A phenylalanine set among leucine, valine and tyrosine side chains marks the binding site considered here, on the strands of a MORN repeat protein from Prevotellaceae. Charged residues border this largely nonpolar patch. The binder is a 125-residue nanobody, numbered sequentially along its chain rather than by an antibody convention. All structures and binding effects described here come from computation, not experiment.

Target sequence: MKKILSVLVLLLGFTTLQAQEKYMEHDADGKLRVSGFIDKKTKKQVGHWVTYGQNGLKTSEADYVNGEKDGRAYEYDSFGHVTLVETYRNGILDGLFLQYYDSESKNAQPKLYVRSFYRDGQKEGSEIVYEVNGAILHKRRYKAGLMMTDTSYVGNKVYYTSLRKVSDPDSPDGYRYKEVVESAPYGIASSAPTHYGNVAPRRTPRTNKPVKAALKRSAAPKKATPAKAEPTPKPTKKDKLQVGADGSIKLG

Starting nanobody sequence: QVQLVESGGGSVQAGGSLRLSCAASGKTFRIFDMGWFRQAPGKEREGVAALNVRTGTTYYADSVKGRFTVSLDNAKNTVYLQMNSLKPEDTALYYCAAVGPPPSNPLSTFEYRYWGQGTQVTVSA

This is the structural model for those sequences.
Amino acid sequence: MKKILSVLVLLLGFTTLQAQEKYMEHDADGKLRVSGFIDKKTKKQVGHWVTYGQNGLKTSEADYVNGEKDGRAYEYDSFGHVTLVETYRNGILDGLFLQYYDSESKNAQPKLYVRSFYRDGQKEGSEIVYEVNGAILHKRRYKAGLMMTDTSYVGNKVYYTSLRKVSDPDSPDGYRYKEVVESAPYGIASSAPTHYGNVAPRRTPRTNKPVKAALKRSAAPKKATPAKAEPTPKPTKKDKLQVGADGSIKLG
Amino acid sequence: QVQLVESGGGSVQAGGSLRLSCAASGKTFRIFDMGWFRQAPGKEREGVAALNVRTGTTYYADSVKGRFTVSLDNAKNTVYLQMNSLKPEDTALYYCAAVGPPPSNPLSTFEYRYWGQGTQVTVSA
Repeated sequence: MKKILSVLVLLLGFTTLQAQEKYMEHDADGKLRVSGFIDKKTKKQVGHWVTYGQNGLKTSEADYVNGEKDGRAYEYDSFGHVTLVETYRNGILDGLFLQYYDSESKNAQPKLYVRSFYRDGQKEGSEIVYEVNGAILHKRRYKAGLMMTDTSYVGNKVYYTSLRKVSDPDSPDGYRYKEVVESAPYGIASSAPTHYGNVAPRRTPRTNKPVKAALKRSAAPKKATPAKAEPTPKPTKKDKLQVGADGSIKLG
Repeated sequence: QVQLVESGGGSVQAGGSLRLSCAASGKTFRIFDMGWFRQAPGKEREGVAALNVRTGTTYYADSVKGRFTVSLDNAKNTVYLQMNSLKPEDTALYYCAAVGPPPSNPLSTFEYRYWGQGTQVTVSA
């Protein structure tokens, strides 16, 4: 048993090392732009791949198995800060997804934009969306790609969106999902009256007590002028930031 | 900040064609998907077509399949919506939208972060 296992492991390791070759690509100035490995037989990407910008810093890196991304993948801005973290299995998003706002400057760590989770290419579980100032914009729950709930924070209100099945004879399943929106007071009134301008208007952000008739209307904001976009999320000079294991930004 | 500007709306008779454009500018994060949405008077905003800008994959609402085509011009950061065989039911305010993380439902309004101001399409019987 022990001798057989040792020989098998050695042969597999030896075969793997011989089955791949280094790949390198340079620009016209002779600077390295791409580094990785390919399988000698299939010519598919394998192993660790890195791309570089004109400044010599990484722009992306990912692991490949049989020509497909498998594991963590990273993208970087021109200052060398991580701005995208993806998790792949067999070329499909599966696991943690982190995306950041663009860096303000060389010394400013990017602010977190969104933390999501994927399973088999679809959102599954928690998603949190942030404004550039770090305020939470949305807390969401997904199941198999379907947004089951959303909690959104706008001004002095919180909006809760959930799904309800409604009859739809034209649908293959005989029903469709309809969003139901409720609201409640939240904190002290803020100056963020423009949040919905750059986001699709929600269906009626009503504050009515459990108004069953309002649920029948899908609660879209009907006559309201779309809320003006909040001014471009402003990058701010911030404390030194680090990416945590959960994808959060840590303040130094 | 991503800014989206639609153009190409107008009035046309049923059976006609229009081509909408959505130019994206500015940057606050990487965009994975761009989509077209529409809102008719008295109705909810609905997804029409979407495109993953990294893979080129397209998505269409059933009501527009075979009639509408979404496409991307990477050099101009512009997404197009070619609308053929237009029907009066296509009359709506058409919006362009963009989002960072790949949406699980590319035609869901909740998935998108940035929105244009909209362009009116009117189809006469």

In the starting model, that phenylalanine, the target's Phe97, meets the binder's Phe32 in CDR1 and Pro101 and Pro102 in CDR3. The binder's Arg30 and Arg54 pair with the target's Glu75, while CDR3 extends toward the target's Lys123, Arg140 and Met147. Mutations are always in the binder. Each variant is built on and compared with the reference, the best design up to that point.

## Variant 1: Pro101Phe

Pro101, in CDR3, rests against the target's Phe97, Tyr113 and Val114. The interface after Pro101Phe is predicted to be far less stable. No reliable binding arrangement emerges. Phenylalanine suits such neighbours chemically, but with the rest of the binder unchanged, its bulk or the loss of proline's rigidity may be hard to accommodate.

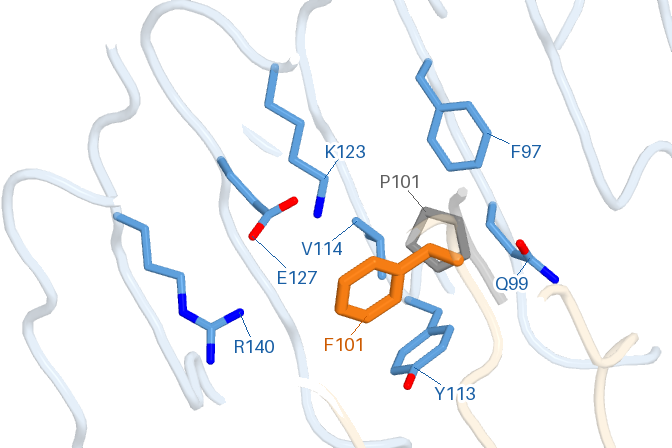
Pro101Phe near the target's Phe97, Tyr113 and Val114, with the old side chain gray, the new one orange and target residues blue. Throughout, dashed lines are the polar contacts of just the one model drawn; the discussion ignores those that don't recur across predictions.

## Variant 2: Thr28Tyr/Pro102Tyr/Ser104Trp

Thr28, in CDR1, shares a backbone hydrogen bond with the target's Asp102. In CDR3, Pro102 contacts the target's Leu93 and Phe97 and bonds through its backbone to Tyr118, while Ser104 lies against the target's Lys123 and Gly145, hydrogen bonding to the lysine's backbone. The binder bearing these mutations is expected to engage the target much less tightly than the reference. Its placement is uncertain. Aromatic rings replacing small residues may crowd the interface, though no single mutation can be blamed.

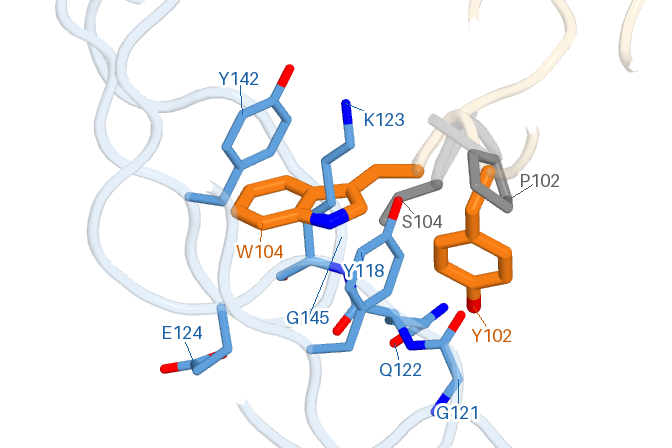
Ser104Trp and Pro102Tyr near the target's Tyr118, Lys123 and Gly145, with the variant laid onto the earlier design's pose.

## Variant 3: Phe110Leu

Phe110, in CDR3, contacts the target's Met147, Thr161, Glu179 and Arg202, and its backbone hydrogen bonds to Arg140. In terms of predicted binding, Phe110Leu makes the binder superior to the reference. The pose shifts, and leucine keeps the backbone bond and the contacts with Met147 and Glu179. A smaller, flexible hydrophobic side chain probably fits beside the methionine more easily than a rigid ring. This variant becomes the reference.

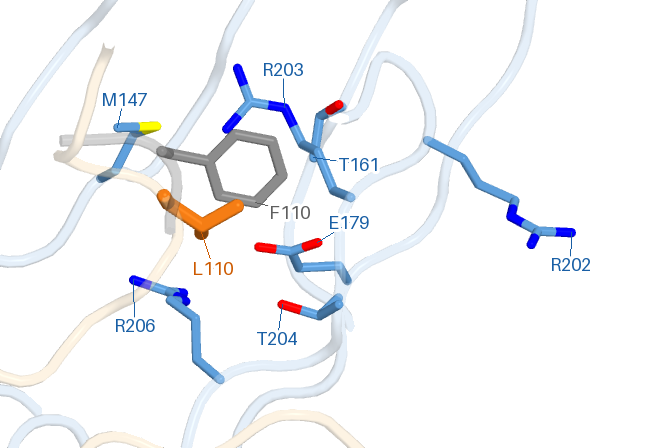
Phe110Leu beside the target's Met147, Thr161, Glu179 and Arg202.

## Variant 4: Phe32Trp/Ser104Gly/Arg113Ala

Phe32 now sits against the target's Leu84 and Gln99, and Ser104 still bonds to the target's Lys123. Arg113, in CDR3, forms a salt bridge with the target's Glu131, hydrogen bonds to its Tyr101 and lies along its Tyr113 and Leu137. On evaluation, this binder is predicted to bind more weakly than the reference.

In a shifted pose, Trp32 meets the target's Leu84 and Phe97, Gly104 only grazes the surface, and Ala113 makes no lasting contact. The backbone bond of the binder's Pro102 moves from Tyr118 to Lys123, and that of Leu110 to Arg140 disappears. Losing the arginine's interactions is a plausible cost, but it is not tested separately.

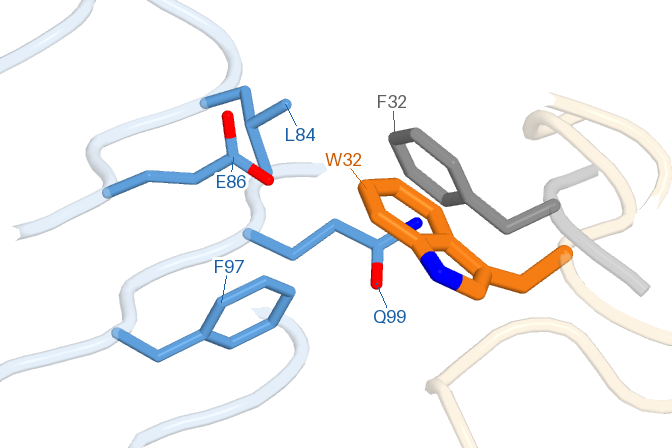
Phe32Trp beside the target's Leu84, Phe97 and Gln99.

## Variant 5: Pro101Phe with Leu110

In the Leu110 reference, Pro101 retains its contacts with the target's Phe97, Tyr113 and Val114. The computed consequence of Pro101Phe is greatly weakened binding. The model finds no dependable pose, which suggests that leucine at 110 does not by itself help the loop accept this ring.

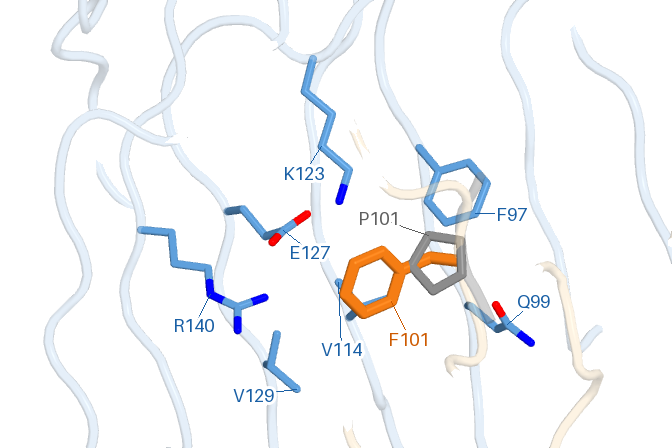
Pro101Phe near the target's Phe97, Val114 and Val129.

## Variant 6: Glu111Arg

Glu111, in CDR3, forms a salt bridge with the target's Lys123. As for Glu111Arg, the binder ends up binding far worse in the prediction. It has no well-defined position on the target. Reversing the charge removes the ion pair and probably introduces repulsion from the target's Lys123 and Arg140.

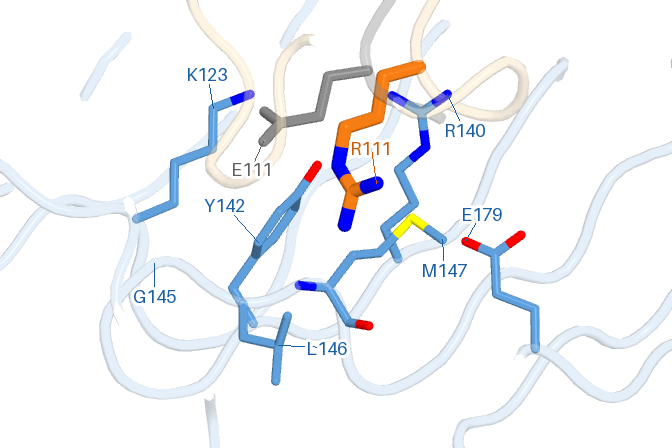
Glu111Arg near the target's Lys123, Arg140 and Tyr142.

## Variant 7: Phe32Trp

Phe32 presents its ring to the target's Leu84 and Gln99. The modelled interface after Phe32Trp is much less stable. No convincing complex is obtained, so contacts cannot explain the result. The larger indole may require adjustments elsewhere in the binder that this mutation alone does not supply.

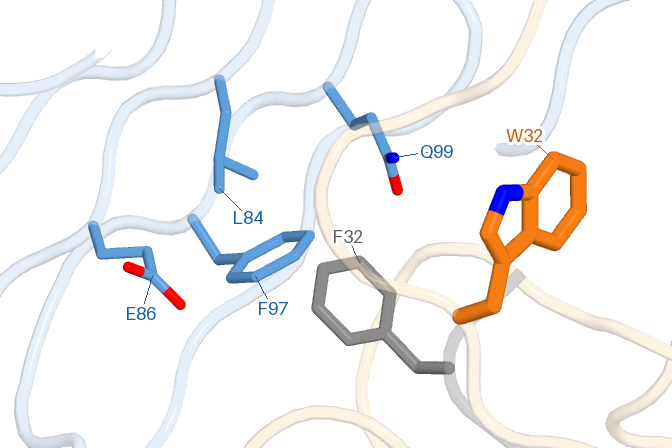
Phe32Trp near the target's Leu84, Glu86, Phe97 and Gln99.

## Variant 8: Phe29Leu/Pro101Phe/Arg113Ala

Phe29, in CDR1, leans on the target's Tyr101 and Tyr113. The binder's Pro101 meets Phe97, Tyr113 and Val114, and its Arg113 reaches Tyr101, Tyr113, Glu131 and Leu137. The binder bearing all three mutations is predicted to engage the target far less tightly than the reference.

It adopts a different pose. Leu29 keeps both tyrosines, Phe101 touches the target's Tyr113, Val114, Glu127 and Val129, and Ala113 has no steady partner. The ring can therefore find a place, but perhaps not one that compensates for the rearrangement and the missing arginine.

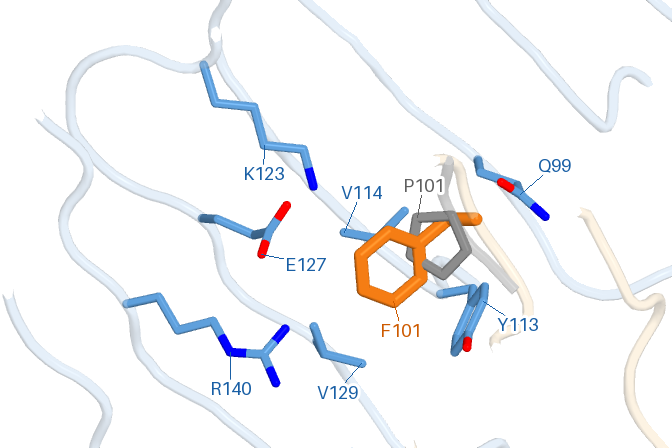
Pro101Phe near the target's Tyr113, Val114, Glu127 and Val129, with the old binder laid onto the new pose.

## Variant 9: Gly100Thr

Gly100, in CDR3, just brushes the target's Gln99 and Tyr113. In terms of binding the target, Gly100Thr is expected to make the binder greatly inferior to the reference. The binder cannot be placed with any assurance. Light contact need not mean spare room: glycine may permit a close approach or a backbone conformation that branched threonine prevents.

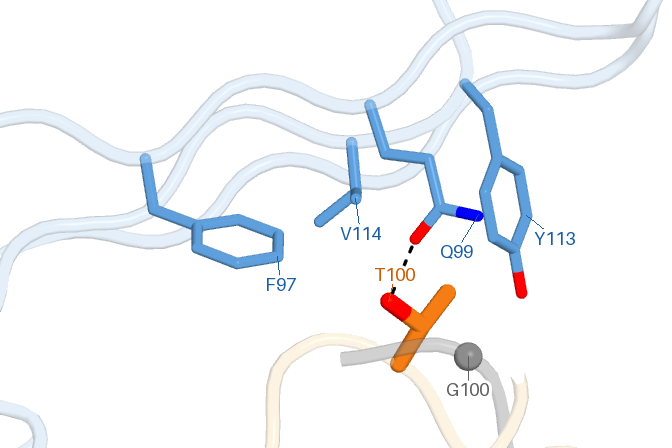
Gly100Thr near the target's Phe97, Gln99 and Tyr113.

## Variant 10: Phe29His/Arg54Lys/Arg113Trp

Phe29 contacts the target's Tyr101 and Tyr113, and Arg113 pairs with the target's Glu131. Arg54, in CDR2, forms salt bridges with the target's Glu75 and Glu86, close to the like-charged Lys69. When evaluated, this binder is predicted to bind much more weakly than the reference. No trustworthy pose results. A more polar ring at 29, a shorter cation at 54 and the loss of charge at 113 could each contribute.

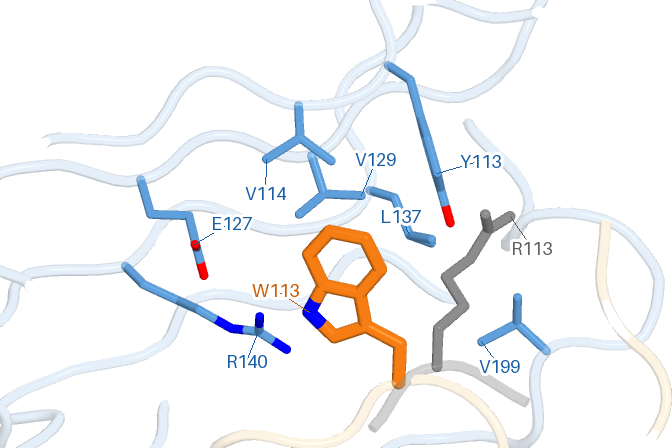
Arg113Trp near the target's Tyr113, Val129 and Leu137.

## Variant 11: Phe32Trp/Pro101Phe/Ser104Gly

Phe32 touches the target's Leu84 and Gln99, Pro101 its Phe97, Tyr113 and Val114, and Ser104 its Lys123 and Gly145. The predicted consequence of Phe32Trp/Pro101Phe/Ser104Gly is strengthened binding, and this variant becomes the reference.

The pose shifts so that Trp32 spans the target's Leu84, Phe97 and Gln99, while Phe101 covers Tyr113, Val114 and Val129. Gly104 skims the surface, and the backbones of the binder's Gly100 and Pro102 hydrogen bond to Gln99 and Lys123, respectively. In CDR1, Arg30 gives up Glu75 and Gln99 for a salt bridge with the target's Asp102, whose bond to Thr28 is lost.

Each aromatic mutation is strongly unfavorable alone in the predictions, so the gain appears cooperative. Tryptophan may take over Phe97 as residue 101 moves toward Val129, with glycine letting the loop settle. The credit belongs to the combination, since Ser104Gly is not tested alone.

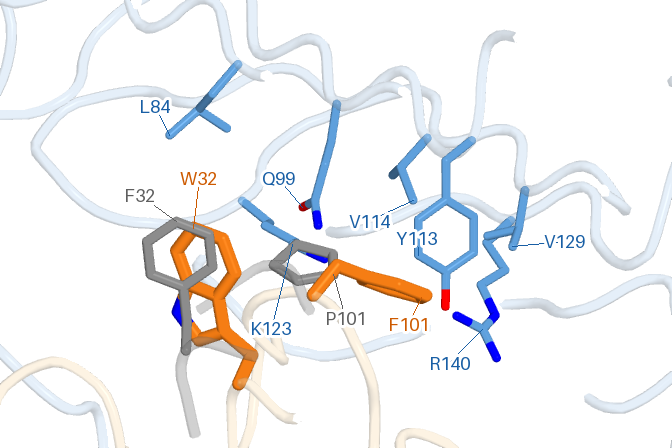
Pro101Phe and Phe32Trp beside the target's Leu84, Gln99, Tyr113, Val114 and Val129.

## Variant 12: Gly104Met

Gly104 passes lightly over the target's Lys123, Tyr142 and Gly145. As for Gly104Met, the modelled binder ends up binding far worse. Methionine contacts these residues as well as Tyr118 and Gln122, but the pose shifts. The binder's Glu111 loses its hydrogen bond and packing with Tyr142, and its Arg30 returns from Asp102 to Glu75. The added side chain seems to win local contact by displacing the rest of the interface.

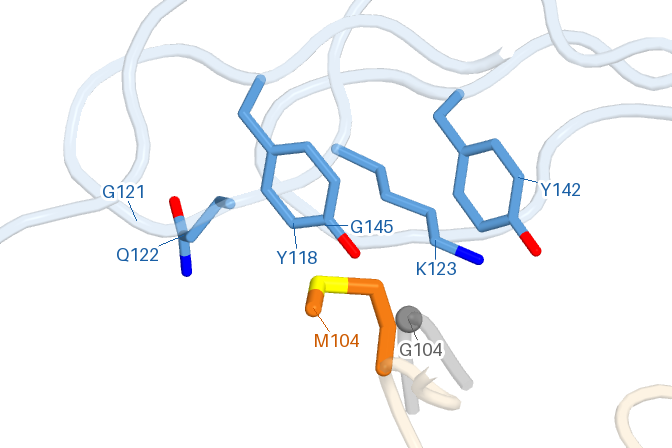
Gly104Met beside the target's Tyr118, Gln122, Lys123, Tyr142 and Gly145.

## Variant 13: Gly104Ile

Gly104 again starts from its glancing contact with the target's Lys123, Tyr142 and Gly145. The interface after Gly104Ile is computed to be far less stable. No credible docking geometry appears. Together with the methionine result, this suggests that the loop runs too near the target here to carry a bulky side chain.

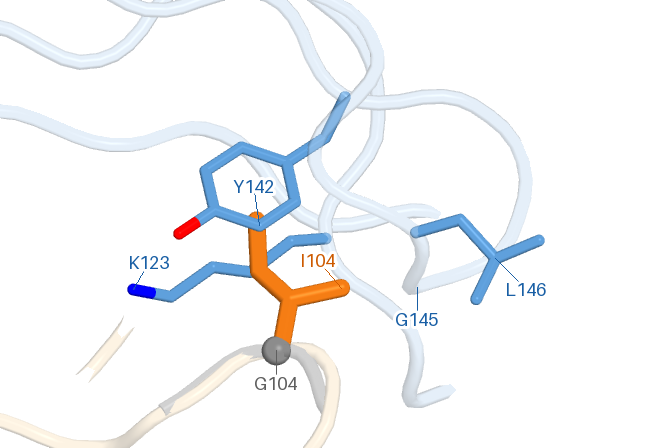
Gly104Ile near the target's Lys123, Tyr142 and Gly145, with the variant laid onto the earlier design's pose.

## Variant 14: Leu110Trp

Leu110 now nestles against the target's Met147, Thr161 and Glu179, with its backbone bonded to Arg140. The binder bearing Leu110Trp is expected to engage the target less tightly than the reference. Tryptophan keeps the bond, Met147 and Thr161, but exchanges Glu179 for Asp150. The pose shifts, and the binder's Arg30 regains Glu75. As with phenylalanine, a ring seems to fit less well than leucine.

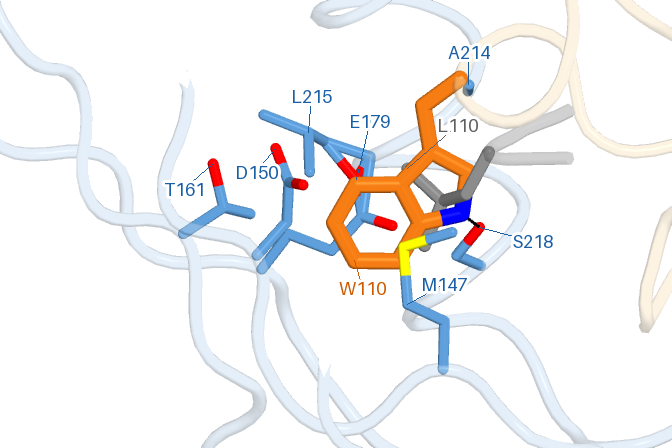
Leu110Trp beside the target's Met147, Asp150, Thr161 and Glu179.

## Variant 15: Pro102Tyr

Pro102 stacks against the target's Phe97 and hydrogen bonds through its backbone to Lys123. In terms of predicted binding, Pro102Tyr makes the binder inferior to the reference. Tyrosine preserves both interactions and adds the target's Leu93 in a shifted pose, so its contacts do not explain the decline. Proline may help by restraining the loop.

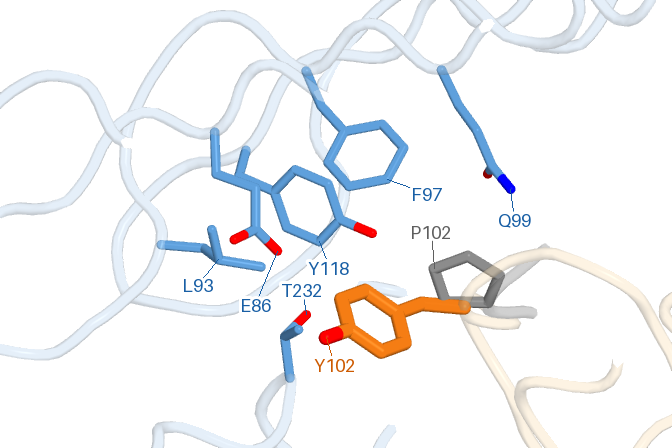
Pro102Tyr beside the target's Leu93, Phe97 and Tyr118.

## Variant 16: Leu110Asp

Leu110 provides nonpolar contact with the target's Met147, Thr161 and Glu179, along with the backbone bond to Arg140. Evaluation of Leu110Asp predicts a binder that binds far more weakly than the reference. The pose is different, and aspartate retains only a faint contact with Arg140. A short carboxylate is probably a poor partner for methionine and may be repelled by Glu179.

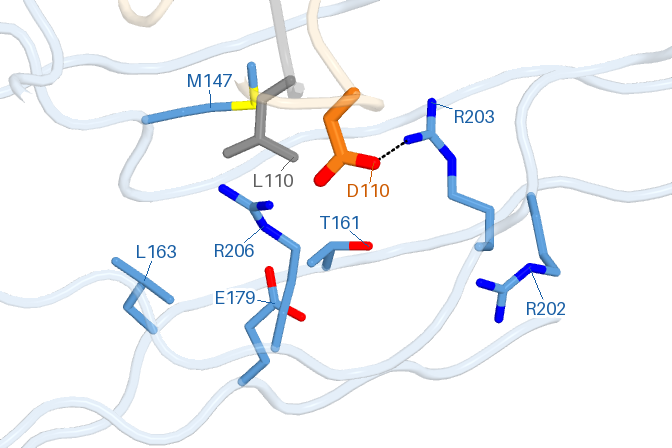
Leu110Asp near the target's Met147, Thr161 and Glu179.

## What the target asks of a binder

The best design is variant 11, which carries Phe32Trp/Pro101Phe/Ser104Gly/Phe110Leu. It is predicted to bind far better than the starting nanobody, and its interface is modelled with confidence.

Final nanobody sequence: QVQLVESGGGSVQAGGSLRLSCAASGKTFRIWDMGWFRQAPGKEREGVAALNVRTGTTYYADSVKGRFTVSLDNAKNTVYLQMNSLKPEDTALYYCAAVGFPPGNPLSTLEYRYWGQGTQVTVSA

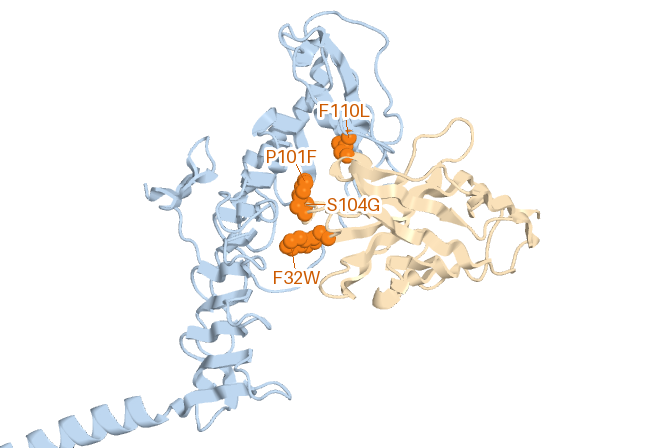
The whole final complex, with the target pale blue, the binder pale orange and the side chains that differ from the start as orange spheres.

The predictions favor aromatic coverage of the target's strands, with the binder's Trp32 over Leu84, Phe97 and Gln99 and its Phe101 over Tyr113, Val114 and Val129. These rings are favored when introduced together with Gly104, but neither is favored alone. Around them, CDR3 does best with glycine at 100, proline at 102 and very little bulk at 104, an arrangement that allows backbone hydrogen bonds to the target's Gln99 and Lys123.

Position 110 favors a medium-sized aliphatic residue against the target's Met147, and position 111 favors keeping glutamate, which finally hydrogen bonds to the target's Tyr142. At the edges, the binder's Arg30 and Arg54 pair with the target's Asp102 and Glu75, and framework Trp115 rests on the target's Val199 and Ala200, although none of these is tested alone. Every variant replacing the binder's Arg113 fares worse, but always alongside other mutations, and this residue is not among the final model's main contacts.

The predictions argue against threonine at 100, tyrosine at 102, large side chains at 104, an aromatic or acidic residue at 110, and a positive charge at 111. Added contact tends to be a poor exchange on this surface when it disturbs the close fit of CDR3.